# A Helical Minibinder on the Strands of a Bacterial CHRD Domain

The target is a CHRD domain-containing protein from Bacteria, and the binder is a 78-residue helical minibinder. Every structure and binding effect described here is computed; nothing has been measured.

Target sequence: MRQSRMYSGVIALALGTLLSTAGPAMAAENFGAHLNGGQETNPSTISTNGTGFLFATLNDAENAINYTLVYFDLQSPATVAHIHLGAPGVTGGVIAPLCGQGTAPACPASGAFLNGTIVASDVLAVQGIAAGDFAALVRAMRSGLTYANVHNVLFPSGEIRGQILQ

Starting design: MEKLLQVVQNMKLSDADKAKIKKYIKEIMASYKKGEYPTPAQLKKLDFIFKVMGGSDGVTHREMLAFMSEYQKVADEQ

Co-folded model of the target and the binder:
């Protein structure tokens, strides 16, 4: 809650009271994932030094997710990365691209620190989610039911994976 | 910048690693141009930062979120 104003009787001036209470002001809603081979499930854990991070922020209007994807030391150049719909330890289908597909940025082959944006048109039909259903993507992310995954030629099902958490 | 460096300082990392991470953050931001993909030199420093933080049992998920949140605020101010 922000206190904005006060009045004076002789009337000095004042900070006015404003504003509707916000409980905690709408802070940017942030999500993160630490990607490694240990979290891979398709079909198994991958022994690799490859590592990555996803940082994602939902905007106040809840119509865009801005993200930074980081990965290093992959055994093979990255070809595509995605957000998937799957509980921890469960393999799921693709819900949105992060790099190398659609309007997402290209995947750098080695060493990545890339930025992108997911909007409704980037949401794919998967596991009961309709194409374009951005709110369903957001609900899945808030529920801990999504993961980030980086694929390459050596590991087409993914080399590094991380559950997306708040 | 001060909040970002404080987030790093509070992590359970060695003093040497904290000092090097803080140094690299300052060097990256001194050469950063908003909207530009990192240079090879910047990527090498980012590689060190993320490997140290991600490889340490002492750095929590919440600390990584805080780090990235503050990092992006500093980058946006450039």
């Amino acid at each position: 809650m922000r206190q904005s104003r006060m009045y004076s009787g002789v009337i000095a001036l004042a900070l006015g009271t404003l504003l509707s209470t916000a409980g905690p002001a709408m802070a940017a809603e942030n999500f993160g994932a630490h990607l490694n081979g240990g979290q891979e499930t398709n079909p198994s854990t991958i022994s690799t030094n490859g590592t990555g991070f996803l940082f994602a922020t939902l905007n106040d209007a809840e119509n865009a997710i801005n993200y930074t994807l980081v990965y290093f030391d992959l055994q093979s150049p990255a070809t595509v990365a995605h957000i998937h719909l799957g509980a921890p330890g469960v393999t799921g289908g693709v819900i949105a691209p992060l790099c190398g597909q659609g309007t997402a940025p290209a995947c750098p082959a080695s060493g990545a620190f890339l930025n992108g944006t997911i909007v409704a048109s980037d949401v794919l039909a998967v596991q009961g989610i309709a194409a374009g259903d951005f709110a369903a993507l957001v609900r899945a992310m808030r529920s801990g039911l999504t993961y980030a995954n980086v694929h390459n030629v050596l590991f087409p099902s993914g080399e590094i994976r991380g559950q997306i958490l708040q | 910048m001060e909040k970002l460096l404080q987030v790093v300082q509070n992590m359970k990392l060695s003093d040497a690693d904290k000092a090097k991470i803080k140094k690299y953050i300052k060097e990256i931001m001194a050469s950063y141009k908003k909207g530009e993909y990192p240079t090879p030199a910047q990527l090498k420093k980012l590689d060190f930062i993320f490997k140290v933080m991600g490889g340490s049992d002492g750095v929590t998920h919440r600390e990584m979120l805080a780090f990235m949140s503050e990092y992006q605020k500093v980058a946006d101010e450039q």

## How the starting design sits

The binder lays a loop and two helices across a strand surface rich in phenylalanine. In the loop, binder Tyr37 packs on target Pro108 and Leu114 and hydrogen-bonds to the backbone of target Gly111, while binder Pro38 packs on target Phe113.

Helix 3 brings Leu43 to target Gly111, Leu46 to target Phe113, and Phe50 to target Phe53, Val70 and Phe113. At its charged edge, binder Lys51 forms a salt bridge with target Asp73, yet binder Asp47 places a like charge close to that same residue.

On helix 4, binder Met64, Leu65, Met68, Tyr71 and Gln72 continue the largely nonpolar contact. Binder His61 packs on target Gly32 and Leu165 and hydrogen-bonds to the backbone of target Leu165 and Gln166.

Each round below tries a change on the running best, which at first is this design.

## The patch around target Phe113

The first round takes Leu46 to Gly on the binder: predicted binding falls far below the running best. Leu46 sits on helix 3 and packs on target Phe113. With glycine the model finds no placement it can trust, so new contacts can't be read. A likely reason is that glycine has no side chain to offer the aromatic ring. The starting design stands.

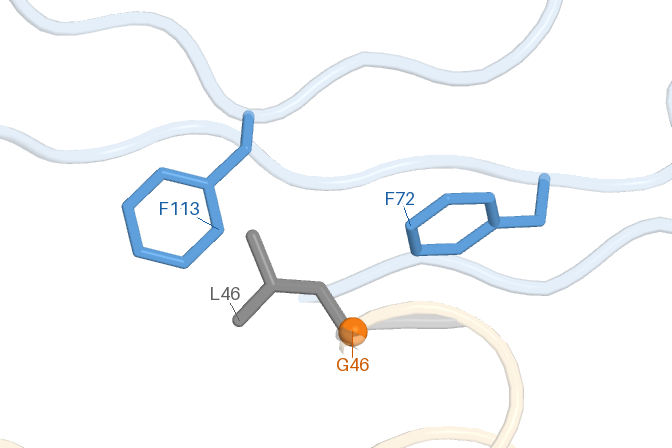
Binder Leu46 to Gly beside target Phe72 and Phe113, with the old side chain in gray, the new residue in orange and the target in blue, laid onto the earlier pose. These views use one predicted model apiece and draw its polar contacts as dashes; the text follows the consensus of the predictions, so the two can differ.

In the second round, Tyr71 to Asn on the binder appears to compromise predicted binding severely. Tyr71, on helix 4, also packs on target Phe113. The variant's pose is too uncertain to interpret, but asparagine is smaller and more polar than tyrosine, which probably suits an aromatic neighbor poorly. The running best is unchanged.

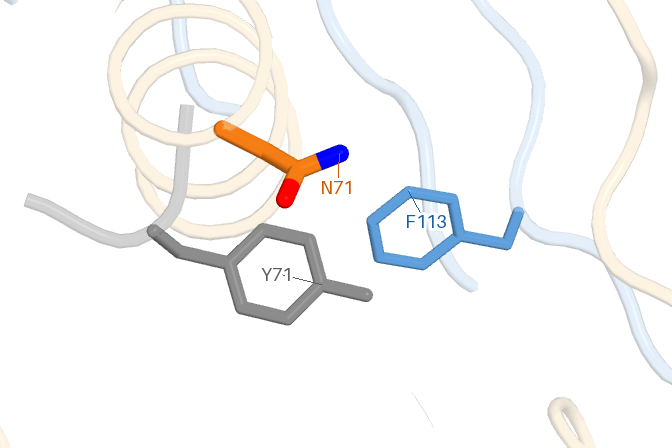
Binder Tyr71 to Asn beside target Phe113, laid onto the earlier pose.

The third round pairs Phe50 to Met with Met68 to Phe, and the predicted affinity of this variant declines sharply. Here the pose is readable. Met50 keeps target Phe53 and Val70 but exchanges Phe113 for Phe72. Phe68 keeps target Phe55 and gains Phe53, but gives up Thr68 and Phe113. Binder Ser69 gains target Phe55, and Tyr37 loses Leu114. Weaker coverage of Phe113 may contribute, though the pair doesn't show which change matters more. Neither is kept.

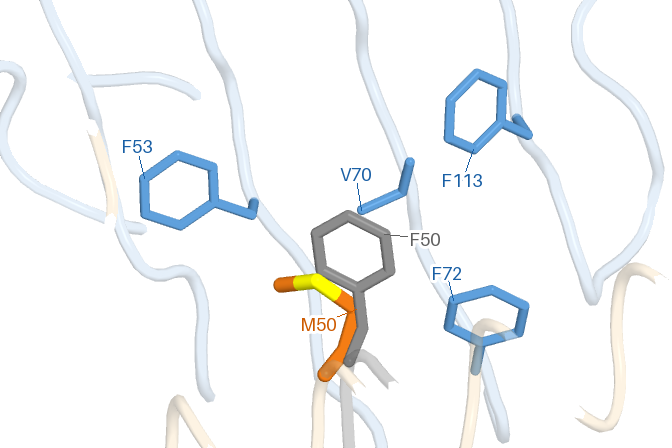
Binder Phe50 to Met beside target Phe53, Val70, Phe72 and Phe113.

The next round joins Leu43 to Met and Phe50 to Lys, both on helix 3. The way I see it, the pair is a heavy predicted loss for binding. Leu43 had packed on target Gly111 and Phe50 on target Phe53, Val70 and Phe113; no dependable pose shows what replaces those contacts. Lysine's charge is a plausible problem in such nonpolar surroundings, but the methionine can't be cleared of blame. The running best stays put.

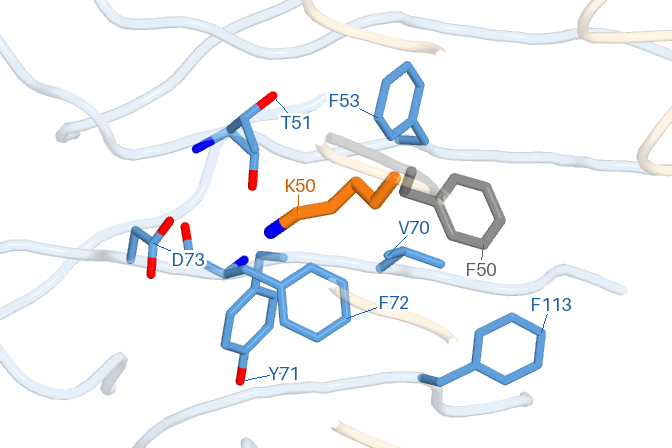
Binder Phe50 to Lys among target residues including Phe53, Val70, Phe72 and Phe113, laid onto the earlier pose.

Round five combines Pro38 to Leu in the loop with Leu46 to Asn on helix 3: predicted binding is far down against the running best. Both original residues pack on target Phe113. The new arrangement can't be modelled with confidence. Polar asparagine is probably a poor partner for that ring, but the effect of leucine at position 38 remains unseparated. Both changes are dropped.

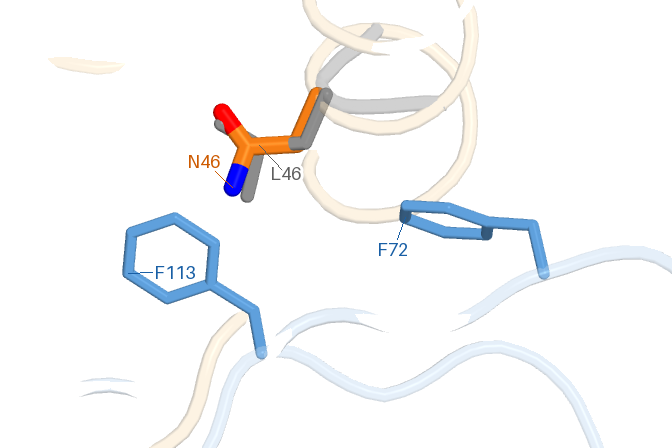
Binder Leu46 to Asn beside target Phe72 and Phe113, laid onto the earlier pose.

In round six, Leu46 to Ile together with Tyr71 to Lys appears to compromise predicted binding badly. These positions approach target Phe113 from two helices. With no reliable pose, the contacts don't explain the result directly. Lysine replaces an aromatic side chain with a charged one, a likely liability, whereas isoleucine is still nonpolar and its own effect is unknown. The starting design remains the reference.

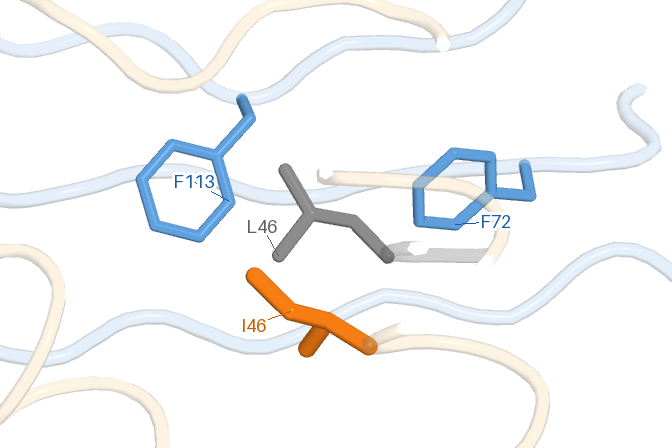
Binder Leu46 to Ile beside target Phe72 and Phe113, laid onto the earlier pose.

For the Phe50 to Ala variant of round seven, predicted affinity declines steeply. Phe50 spans target Phe53, Val70 and Phe113 from helix 3. Alanine is nonpolar too, but far smaller, so it probably can't fill the same space. The model offers no firm pose in which to check this, and phenylalanine stays.

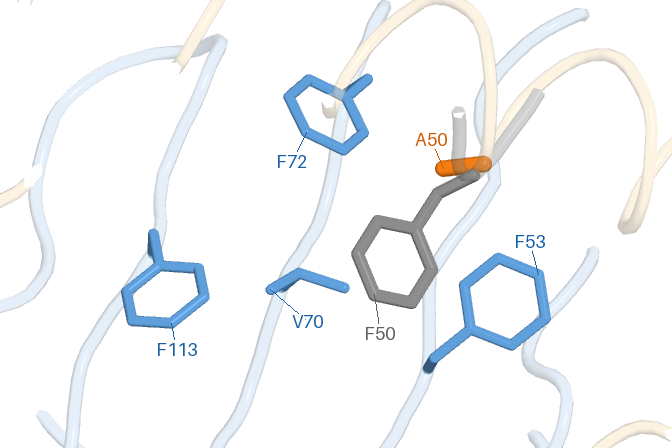
Binder Phe50 to Ala beside target Phe53, Val70, Phe72 and Phe113.

Round eight tries Phe50 to Ile. I read it as another large predicted loss for binding. Ile50 makes only marginal contact with target Phe53 and Val70, and its contact with Phe113 is gone. Elsewhere, binder Leu43 gains target Phe72, Lys51 gains Thr51 and Met68 gains Phe53, while Tyr37 loses Leu114, His61 loses its hydrogen bond to the Gln166 backbone and Met68 loses Thr68. The gains evidently don't compensate. Isoleucine's smaller, non-aromatic side chain is the likely weakness, and it isn't carried forward.

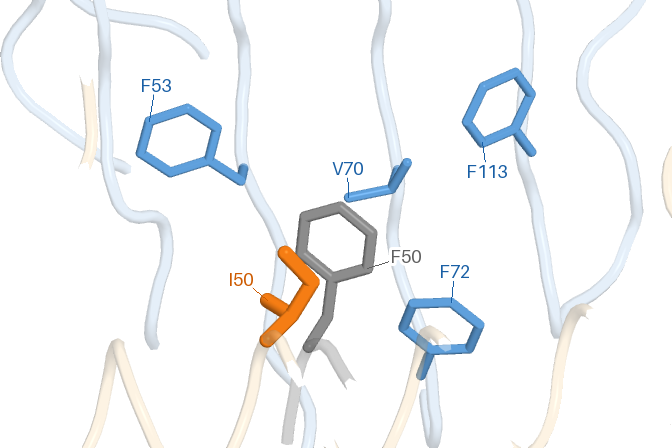
Binder Phe50 to Ile beside target Phe53, Val70, Phe72 and Phe113.

Round nine returns to helix 3 with Leu46 to Arg on the binder: predicted binding drops far below the running best. Leucine packs on target Phe113; arginine is long enough to reach past it but carries a charge, which probably fits this nonpolar spot badly. Its actual contacts remain unresolved. Leu46 is retained.

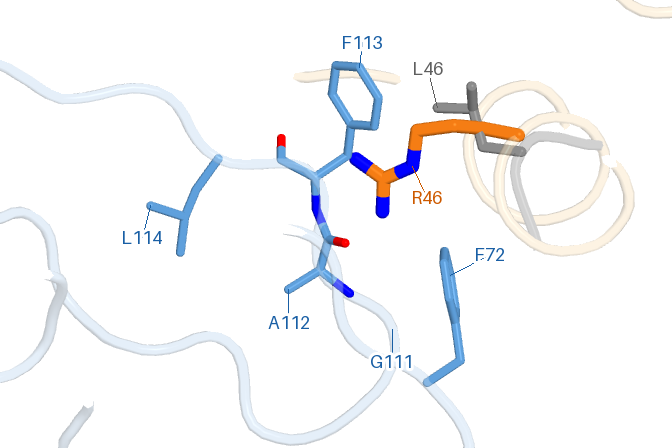
Binder Leu46 to Arg near target Phe72, Gly111, Ala112, Phe113 and Leu114, laid onto the earlier pose.

Round ten takes Tyr71 to His, which appears to compromise predicted binding by a wide margin. Histidine keeps an aromatic ring, but a smaller and more polar one, and that may be why it can't stand in for tyrosine against target Phe113. The pose is again too uncertain to confirm it. Tyr71 stays.

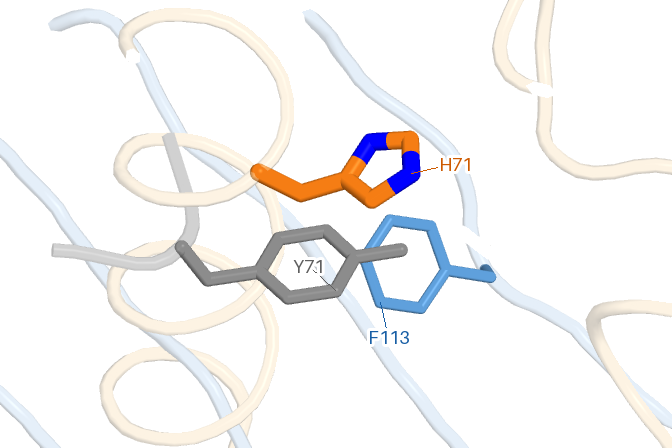
Binder Tyr71 to His beside target Phe113, laid onto the earlier pose.

## The end of helix 4, near target Thr68

For the Gln72 to Asn variant of round eleven, predicted affinity improves clearly. Gln72 had packed on target Phe55 and hydrogen-bonded to target Thr68. Asn72 gives up the packing but keeps the hydrogen bond, while its neighbors gain: binder Met68 reaches target Phe53 and Ser69 reaches Phe55. A plausible reading is that the shorter amide preserves the polar contact and leaves the phenylalanines to nearby residues. Asn72 joins the running best.

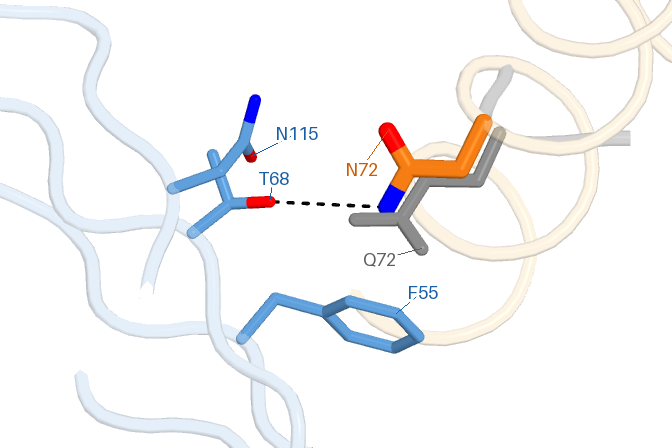
Binder Gln72 to Asn beside target Phe55, Thr68 and Asn115.

## The middle of helix 3

Round twelve tests Phe50 to Met by itself, on the design carrying Asn72. In my reading it is a large predicted loss for binding. Methionine is nonpolar and flexible but not aromatic, which may be what this phenylalanine-lined site misses. The model gives no trustworthy pose. The earlier methionine variant also changed position 68; this round suggests that the change at 50 is damaging even without that partner. Phe50 stays.

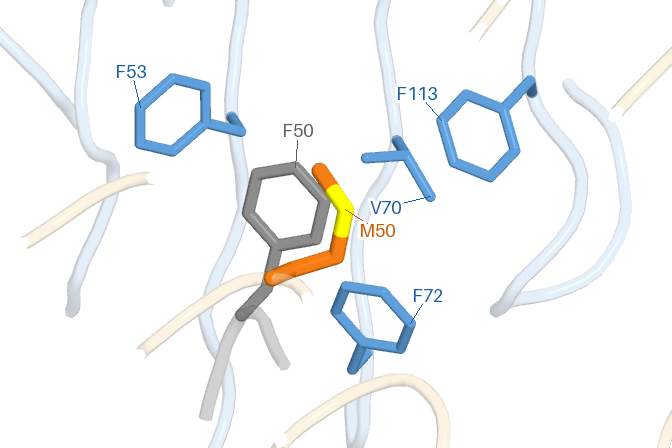
Binder Phe50 to Met, tested alone, beside target Phe53, Val70, Phe72 and Phe113.

Round thirteen makes Lys51 to Leu and Gly54 to Leu on the binder: predicted binding is far down against the running best. Lys51 forms the salt bridge with target Asp73, and Gly54 only grazes target His34. Leucine can't supply a charge for Asp73, a probable cost, but without a solid pose the two changes can't be judged apart. Both are set aside.

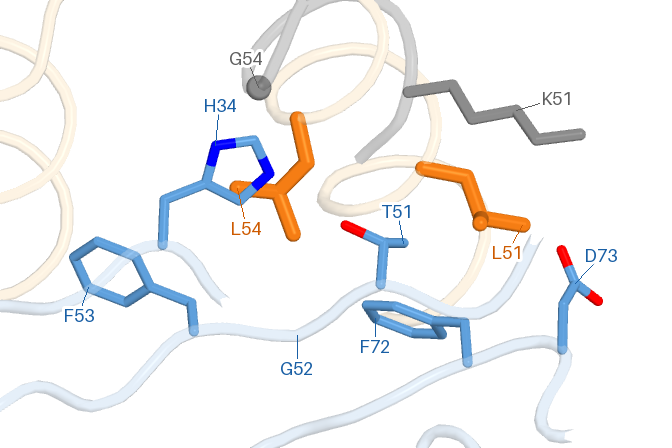
Binder Lys51 to Leu and Gly54 to Leu near target His34, Thr51, Gly52, Phe53, Phe72 and Asp73.

In round fourteen, Met29 to Phe on helix 2 and Gly54 to Leu on helix 3 together appear to boost predicted binding clearly. Leu54 now packs on target His34, Gly52 and Phe53, where glycine had little to offer. Position 29 has no steady target contact before or after. In the loop, Tyr37 trades target Pro108, Leu114 and the Phe113 backbone for Ala112 and the Ala109 backbone, and Pro38 gains Ala112. The added nonpolar contact at 54 is a likely contributor, though Phe29's share is unknown. Both changes are carried forward.

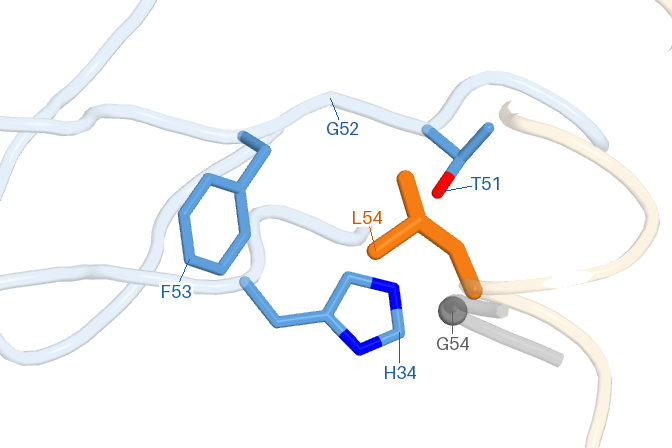
Binder Gly54 to Leu beside target His34, Thr51, Gly52 and Phe53.

For the round fifteen variant, Leu46 to Arg with Phe50 to Glu, predicted affinity declines drastically. In the running best, Leu46 packs on target Phe113, and Phe50 now packs on target Val70, Phe72 and Phe113. The pair puts two charges where two nonpolar side chains had been, a probable mismatch, although the pose is unresolved and the two effects are not separated here. The running best holds.

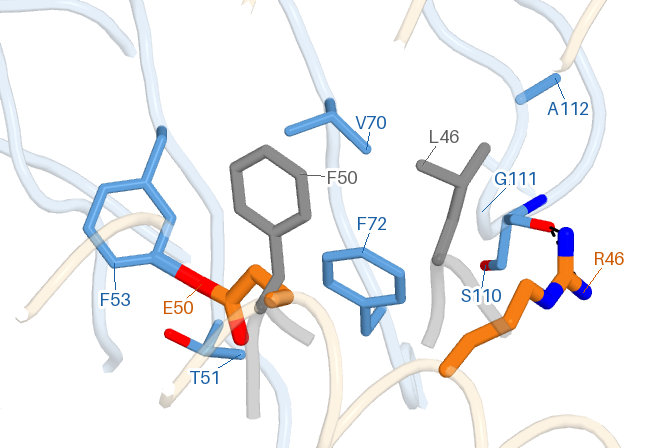
Binder Leu46 to Arg and Phe50 to Glu near target residues including Phe53, Val70, Phe72 and Ala112.

## The charged edge at target Asp73

Round sixteen pairs Asp47 to Arg on helix 3 with Tyr71 to Phe on helix 4. To my eye it is a clear predicted gain for binding. Arg47 keeps the packing on target Phe72 and replaces a like charge near target Asp73 with a salt bridge. Phe71 still packs on target Phe113. In the loop, Tyr37 regains target Pro108 and the Phe113 backbone, and Pro38 returns to Phe113; their contacts with Ala109 and Ala112 go. Opposite charge at 47 is the likeliest help, but the pair isn't separated. Both changes are kept.

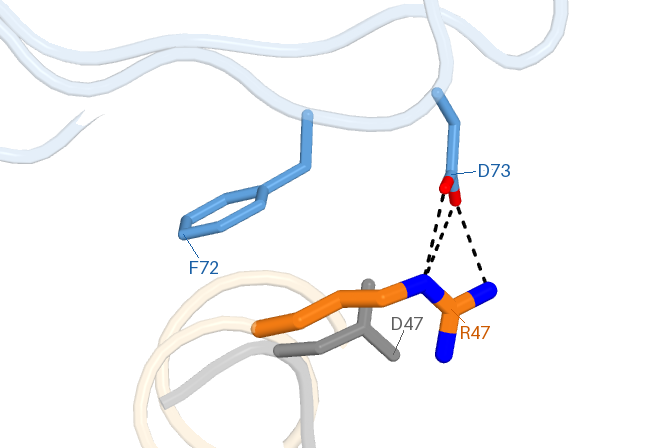
Binder Asp47 to Arg beside target Phe72 and Asp73.

## The assembled interface

This last design is the overall best, and it is predicted to bind far better than the start. It carries Phe29, Arg47, Leu54, Phe71 and Asn72.

Final design: MEKLLQVVQNMKLSDADKAKIKKYIKEIFASYKKGEYPTPAQLKKLRFIFKVMLGSDGVTHREMLAFMSEFNKVADEQ

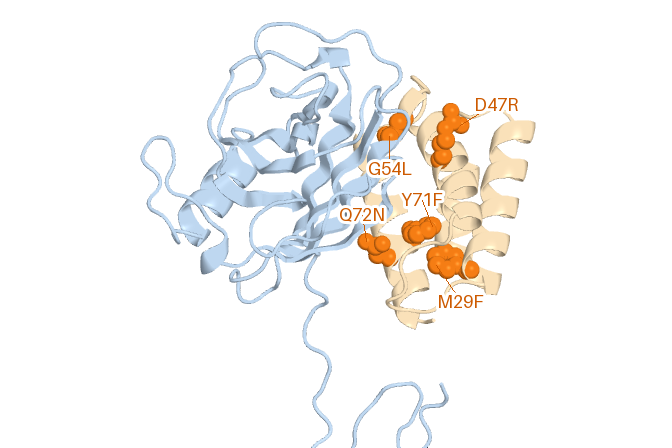
The whole final complex, with the target in pale blue, the binder in pale orange and the side chains that differ from the start as orange spheres.

## What this target wants from a binder

The predictions favor a nonpolar core built around target Phe113. Binder position 50 wants phenylalanine: methionine, alanine and isoleucine each fare far worse alone, and lysine and glutamate do so in pairs. Position 46 favors leucine; glycine and arginine fail alone in the model, while asparagine and isoleucine were tried only alongside other changes. Position 71 favors a large, mostly nonpolar aromatic. Tyrosine serves, and phenylalanine appears in the best design, though it arrived with Arg47; asparagine and histidine are predicted to be poor.

Around that core, the predictions favor positive charge facing target Asp73, from Lys51 and probably Arg47. Leucine at 54 looks useful for covering target His34, Gly52 and Phe53, but it rose with Phe29 and fell with Leu51, so its own worth is unsettled. Asparagine at 72 has the cleanest support, having been tested alone.

What to avoid, on these predictions, is polar, charged or undersized side chains against the phenylalanines, and negative charge beside Asp73. Binder His61, Met64 and Leu65 also touch the target throughout the best design, but they were never varied, so how much they matter remains open.